User: What is the target?

Model: A PPOX class probable F420-dependent enzyme from Actinomycetes, or possibly one domain of it.

User: The binder is a nanobody, and both chains are numbered sequentially, without an antibody numbering scheme. Where does it sit?

Target: MTALPEAARALVDAPEFAVLATGERHQCVMWVGRDGDELFMVTKDFRRQARDVAADPRVSVVLYARDKPQHYARIEGVARLESEGATALMDRLALAYTGAPHVVADPAQETSRVVLRITPDKVAVYGSPR

Starting binder: QVQLQESGGGLVQAGGSLRLSCAASGRISSLGEVGWFRQAPGTEREFVAAINVGDRETYYADSVKGRFTISIDKAKNTVYLQMNSLKPEDTAVYYCAAMLPGNLPDDYDYWGQGTQVTVSS

Co-folded model of the target and the binder:
Amino acid sequence: MTALPEAARALVDAPEFAVLATGERHQCVMWVGRDGDELFMVTKDFRRQARDVAADPRVSVVLYARDKPQHYARIEGVARLESEGATALMDRLALAYTGAPHVVADPAQETSRVVLRITPDKVAVYGSPR
Amino acid sequence: QVQLQESGGGLVQAGGSLRLSCAASGRISSLGEVGWFRQAPGTEREFVAAINVGDRETYYADSVKGRFTISIDKAKNTVYLQMNSLKPEDTAVYYCAAMLPGNLPDDYDYWGQGTQVTVSS
């Protein structure tokens, strides 16, 4: 496990939007959070990023400061899928990105939620924060 | 507010085919994604297939991959689910669902009333 530099933690905590790369050529925009220096994202088990991680756990993540895109982090790591706790982590992400908790209007949609938990193994930070 | 209406359900013999339709109120091009879910008696609703309206990327549950095909006809404002090689375990009420573009929580907020598909052995 590689510790996240302070600048990378700040990009996650802002929060900035993450681009997750999985498999050969799949990329998507995700909400991202962290527990210490481990990242987490929440998706659904039928999504390409979840299926890609199940087949090959190597991932990369880019976050950039939306008002200064020259300042960004590139994080490479290994992802694992966790089915427990996904609704609770979605609630944490919703609070961080929208200011409101995740509303479970349809419990059936929660059964397909999975956590992508990412352990960084290489981190680069570019540019300077303002 | 988006309203969705499914059609095309019915009774079919195992090995047969059905085509479900989902008609959307308003322009389907204003949606981000349209999907199909199903629920058999005594089970929770489960994902079947989805299509992203903008780039036409498709997603399928493992249990239907290779047998079902989701497609969109923007001119007819309709999403289709072509179901081939049907099995008794495909028997369920099938629901059309939609989400708006940029829904990062990945929530389907709009649902149809469902159409029954029954596959006899």

Model: Over the target's basic Lys44, Arg47, Arg48, Arg51 and Arg113 and aromatic Phe17, Trp31 and Phe46. All structures here are computed, and each effect comes from comparing predicted interfaces rather than from measurement. Variants are judged against the parent, the best design so far.

User: In the binder's CDR3, Leu104 rests on the target's Phe17 and Trp31, and Tyr108 on Gln109. With phenylalanine in place of both, is the complex more or less stable?

Model: More stable, as predicted, so this becomes the parent. Phe104 lies across the target's Val29, Met30 and Trp31, Phe108 keeps a backbone hydrogen bond to Gln109, and binder Asp107 gains a salt bridge with Lys44. The ring may suit that nonpolar patch, but neither substitution is isolated.

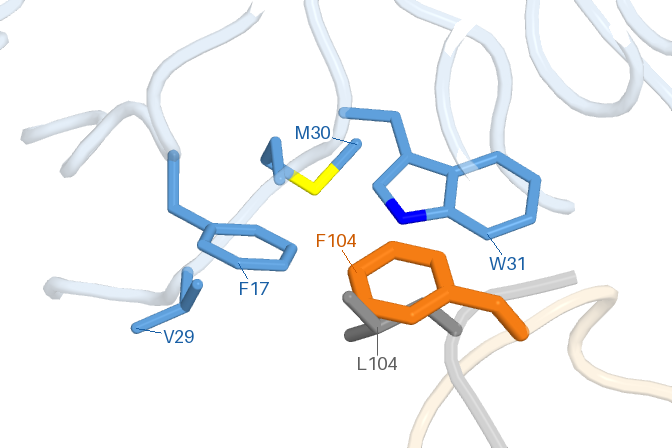
Phenylalanine replaces Leu104 near Phe17, Val29, Met30 and Trp31, with the old side chain gray, the new one orange and the target blue. Only one of the repeated predictions is pictured each time, with dashes for its possible hydrogen bonds; some don't hold up in repeat predictions, and the text doesn't count them.

User: Is lysine in place of that Phe104, with tyrosine in place of Phe108, favourable?

Model: No, it is predicted to be unfavourable. Lys104 only grazes the target's Trp31, and binder Asp107 loses its bridge to Lys44. A charge probably suits this patch poorly, though Tyr108 may contribute.

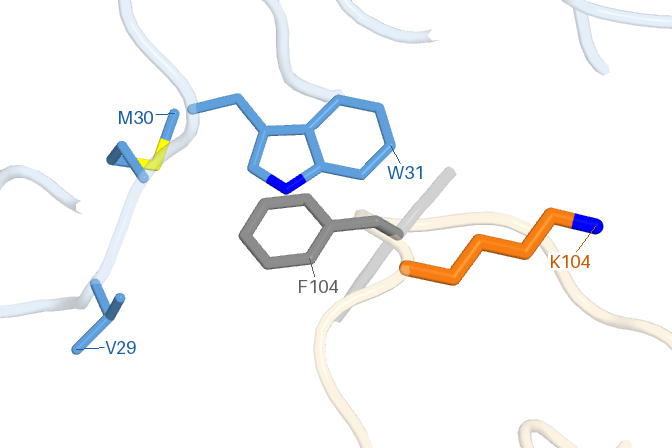
Lysine replaces Phe104 beside the target's Val29, Met30 and Trp31.

User: Binder Glu57, in CDR2, brushes the target's Arg48, Pro105 touches Met90 and His102, and Asp106 contacts Lys44 and Arg47. Tell me whether tyrosine in place of Glu57, glutamate in place of Pro105 and tryptophan in place of Asp106 affect binding.

Model: They seem to: predicted binding improves, and all three carry forward. Tyr57 lies against the target's Arg48 and hydrogen-bonds to it, while Glu105 hydrogen-bonds to His102. Trp106 gives up a salt bridge but covers Met30, Thr43 and Arg47 and bonds to Val42's backbone. Broader packing plausibly outweighs the lost charge pair, though the credit is shared.

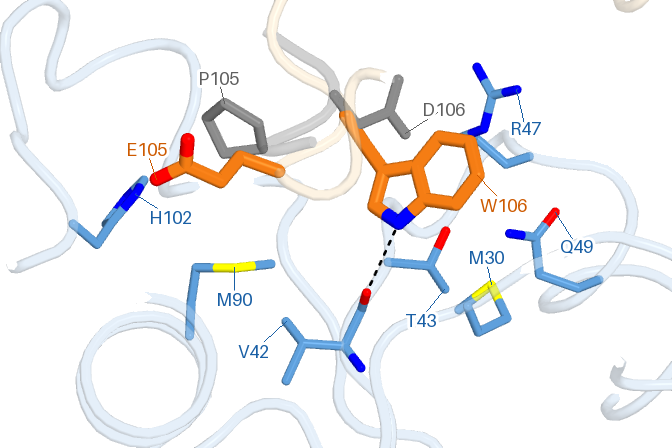
Tryptophan replaces Asp106 and glutamate replaces Pro105 among the target's Met30, Val42, Thr43, Arg47, Met90 and His102.

User: Binder Asp107 forms salt bridges with the target's Lys44 and Arg113. Would proline in its place make the complex more or less stable?

Model: Far less stable in the prediction, which finds no reliable binding arrangement. Proline removes the charge and constrains the backbone, and either could be responsible.

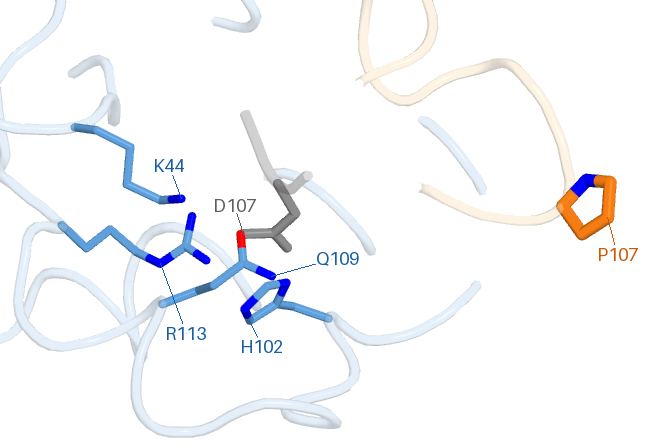
Proline replaces Asp107, overlaid on the parent's pose near the target's Lys44, Gln109 and Arg113.

User: Binder Phe104 now touches the target's Phe17, Val29, Met30 and Trp31. Is proline in its place favourable?

Model: It is predicted to be neutral, so the parent stays. Pro104 keeps only Trp31, and the contacts don't explain why that costs so little. Apparently an aromatic ring isn't essential here.

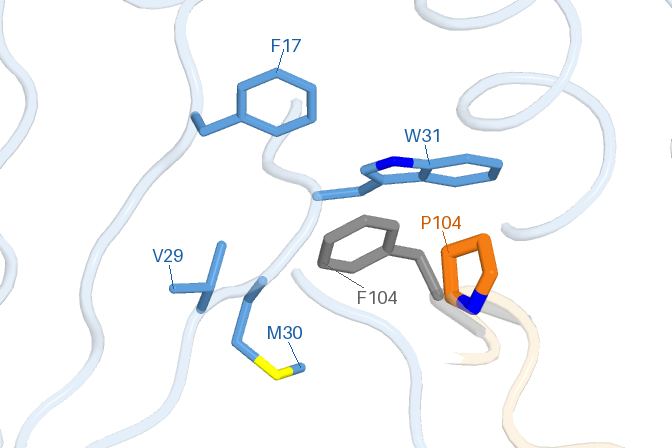
Proline replaces Phe104 beside the target's Phe17, Val29, Met30 and Trp31.

User: Binder Glu105 touches the target's Trp31, Met90 and His102, and Phe108 touches Phe46. Do isoleucine in place of Glu105 and tyrosine in place of Phe108 affect binding?

Model: They don't appear to: predicted binding is about the same, and neither is kept. Ile105 loses the target's His102 but retains Trp31, Met90 and a backbone hydrogen bond to Arg113, while Tyr108 mimics Phe108. The His102 bond looks dispensable.

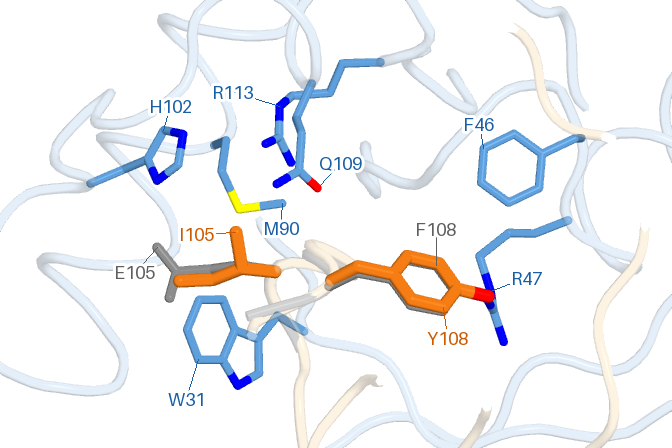
Isoleucine replaces Glu105 and tyrosine replaces Phe108 near the target's Trp31, Phe46, Met90, His102 and Arg113.

User: Binder Glu33, in CDR1, pairs with the target's Arg47, Tyr59 in CDR2 leans on that arginine, and Phe104 covers the Trp31 patch. How stable is the complex with leucine in place of both Glu33 and Tyr59, and isoleucine in place of Phe104?

Model: Much less stable by prediction, with no dependable docking. Removing two partners of Arg47 is a plausible cause, but the three substitutions can't be separated.

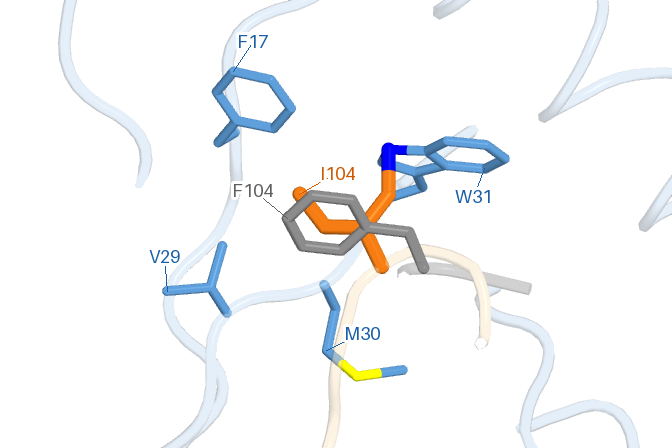
Isoleucine replaces Phe104 by the target's Phe17, Val29, Met30 and Trp31.

User: Is aspartate in place of binder Glu105, which hydrogen-bonds to the target's His102, favourable?

Model: Neither favourable nor harmful in the model, so glutamate stays. Asp105 loses the target's Trp31 and His102 but holds Met90 and the backbone bond to Arg113. As with isoleucine, those retained contacts may be enough.

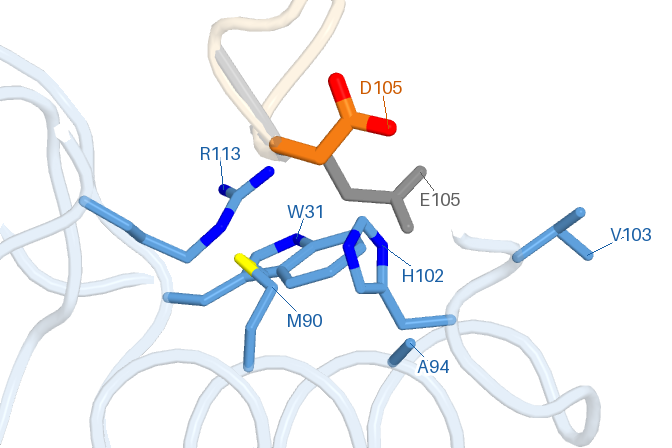
Aspartate replaces Glu105 near the target's Trp31, Met90, His102 and Arg113.

User: Binder Trp106 covers the target's Met30, Thr43 and Arg47, and Phe104 the Trp31 patch. Tell me whether leucine in place of Trp106 and isoleucine in place of Phe104 affect binding.

Model: They seem to: predicted binding weakens. Ile104 touches only the target's Trp31, and Leu106 loses Met30 and the bond to Val42. Since proline at 104 tolerates similarly reduced contact, losing tryptophan is the likelier cause, though unproven.

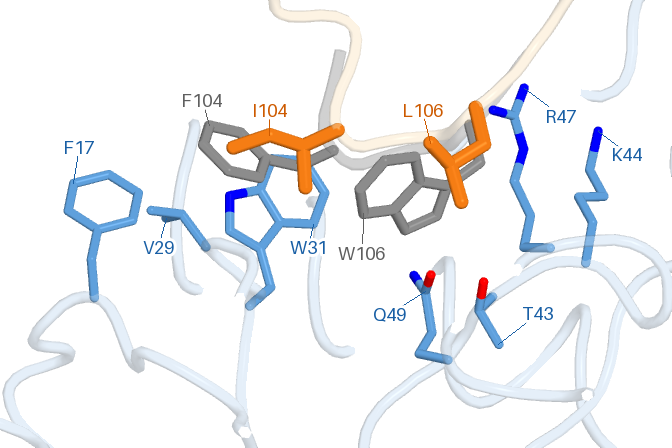
Leucine replaces Trp106 and isoleucine replaces Phe104 near the target's Phe17, Trp31, Thr43, Lys44 and Arg47.

User: Met99, in the binder's CDR3, hardly reaches the target's Arg47. Does glutamate in its place make the complex more or less stable?

Model: More stable, by prediction, and this is the new parent. Glu99 forms a salt bridge with Arg47, giving it another acidic partner alongside binder Glu33, which probably explains the gain. Binder Trp106 trades its Val42 bond for a backbone bond to Arg47, and Phe108 now also touches that arginine.

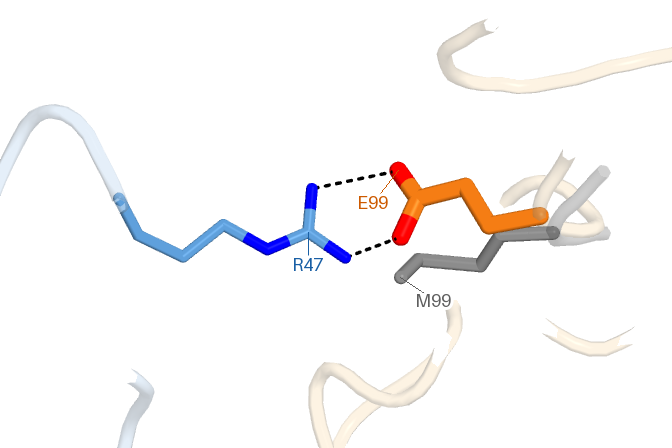
Glutamate replaces Met99 beside the target's Arg47.

User: Binder Glu33 bridges to the target's Arg47, and Phe108 rests on Phe46 and Arg47. Are glycine in place of Glu33 and lysine in place of Phe108 favourable?

Model: No, they are predicted to be strongly unfavourable, and the model cannot place the binder with confidence. Removing an acid and adding a positive charge near Arg47 could each hurt.

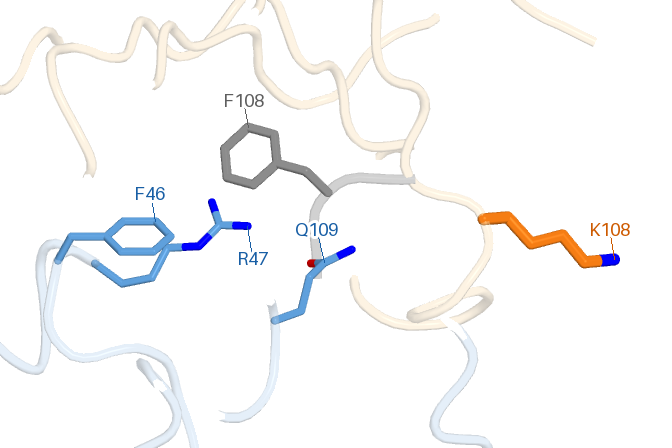
Lysine replaces Phe108, overlaid on the parent's pose near the target's Phe46, Arg47 and Gln109.

User: Binder Tyr59 now touches the target's Phe46 and Arg51, and Asp107 bridges Lys44 and Arg113. Do phenylalanine in place of Tyr59 and glutamate in place of Asp107 affect binding?

Model: They seem to: predicted binding weakens greatly. Phe59 shifts to the target's Arg48, Glu107 keeps Arg113 but loses Lys44, and binder Trp106 loses its backbone bond to Arg47. Aspartate's length or tyrosine's hydroxyl may be needed for a precise fit.

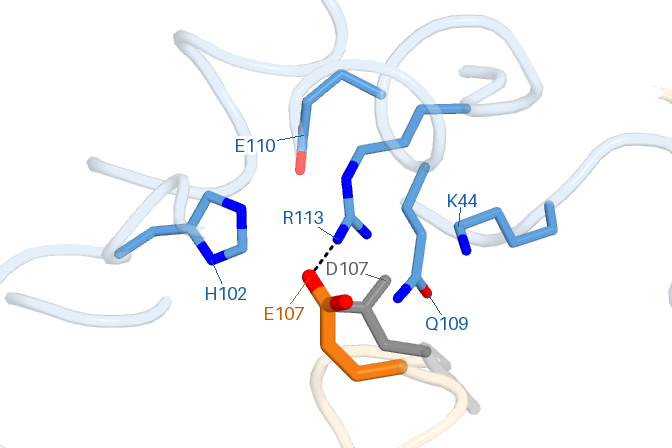
Glutamate replaces Asp107 near the target's Lys44, Gln109, Glu110 and Arg113.

User: Binder Glu99, Trp106 and Phe108 all touch the target's Arg47, and Trp106 also reaches Cys28 and Gln49. What happens to stability with aspartate in place of Glu99, tyrosine in place of Trp106 and tryptophan in place of Phe108?

Model: The modelled complex is less stable. Asp99 keeps the salt bridge and Trp108 keeps its predecessor's contacts, but Tyr106 loses the target's Cys28 and the backbone bond to Arg47. The smaller ring at 106 may fit less well, though it isn't tested alone.

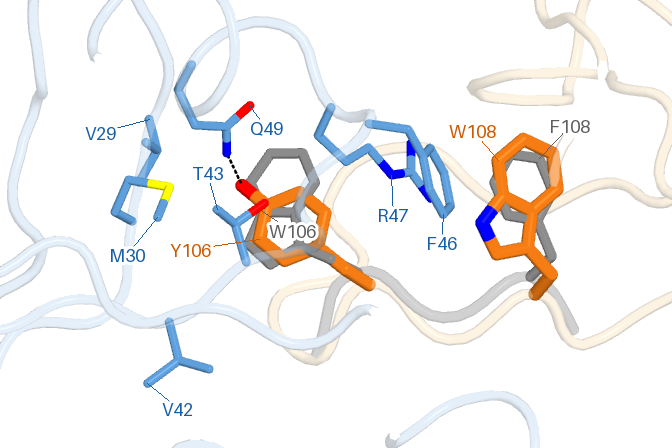
Tyrosine replaces Trp106 and tryptophan replaces Phe108 near the target's Met30, Thr43, Phe46, Arg47 and Gln49.

User: Binder Tyr57 lies against the target's Arg48. Is arginine in its place favourable?

Model: No, the prediction is strongly unfavourable, with no trustworthy bound structure. Arginine probably repels Arg48, whereas glutamate and tyrosine can both sit beside it.

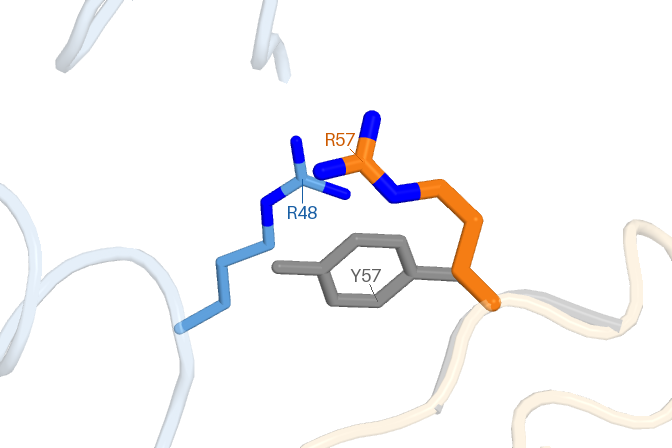
Arginine replaces Tyr57, overlaid on the parent's pose beside the target's Arg48.

User: Gly54, in the binder's CDR2, has no consistent target contact, and Glu99 pairs with the target's Arg47. Tell me whether alanine in place of Gly54 and aspartate in place of Glu99 affect binding.

Model: They seem to: predicted binding improves, and both are kept. Ala54 makes no lasting contact either, and Asp99 holds the same salt bridge, so contacts don't explain the gain. Alanine might stiffen the loop, or the shorter acid might fit better.

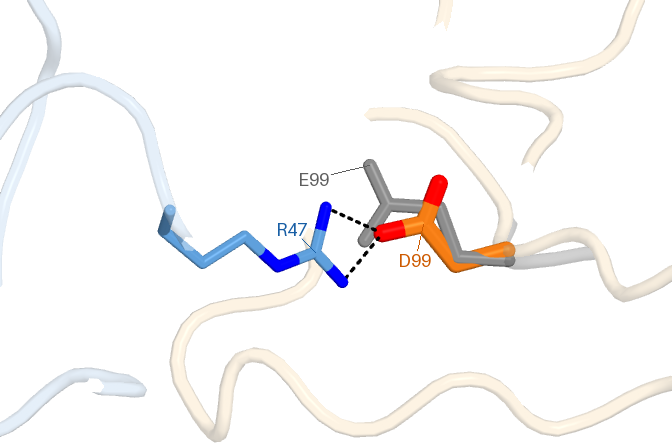
Aspartate replaces Glu99 beside the target's Arg47.

User: Which design is best overall?

Model: That variant, which is predicted to bind far better than the start and has a confidently modelled interface. It carries Ala54, Tyr57, Asp99, Phe104, Glu105, Trp106 and Phe108.

Final binder: QVQLQESGGGLVQAGGSLRLSCAASGRISSLGEVGWFRQAPGTEREFVAAINVADRYTYYADSVKGRFTISIDKAKNTVYLQMNSLKPEDTAVYYCAADLPGNFEWDFDYWGQGTQVTVSS

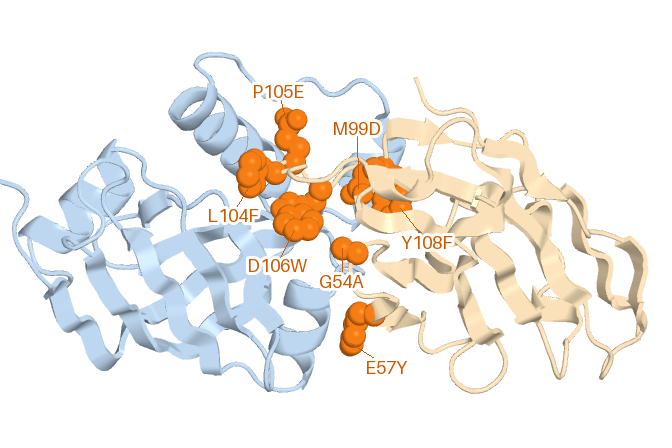
The whole final complex, with the target pale blue, the binder pale orange and side chains that differ from the start as orange spheres.

User: What does this target want from a binder?

Model: The predictions favour surrounding the target's Arg47 with acids at binder positions 33 and 99 and aromatics at 59, 106 and 108. Tryptophan fares best of the residues tried at 106, and tyrosine is the safer choice at 59, although both are only tested alongside other substitutions. Aspartate at 107 spans the target's Lys44 and Arg113, and tyrosine at 57 suits Arg48.

Binder position 104 takes phenylalanine or proline against the target's Trp31, while 105 accepts glutamate, aspartate or isoleucine. The clearest things to avoid are arginine at 57 and proline at 107. Variants that remove Glu33, shrink Trp106, lengthen Asp107 or put lysine at 104 or 108 also lose predicted binding, though always in combination with other changes.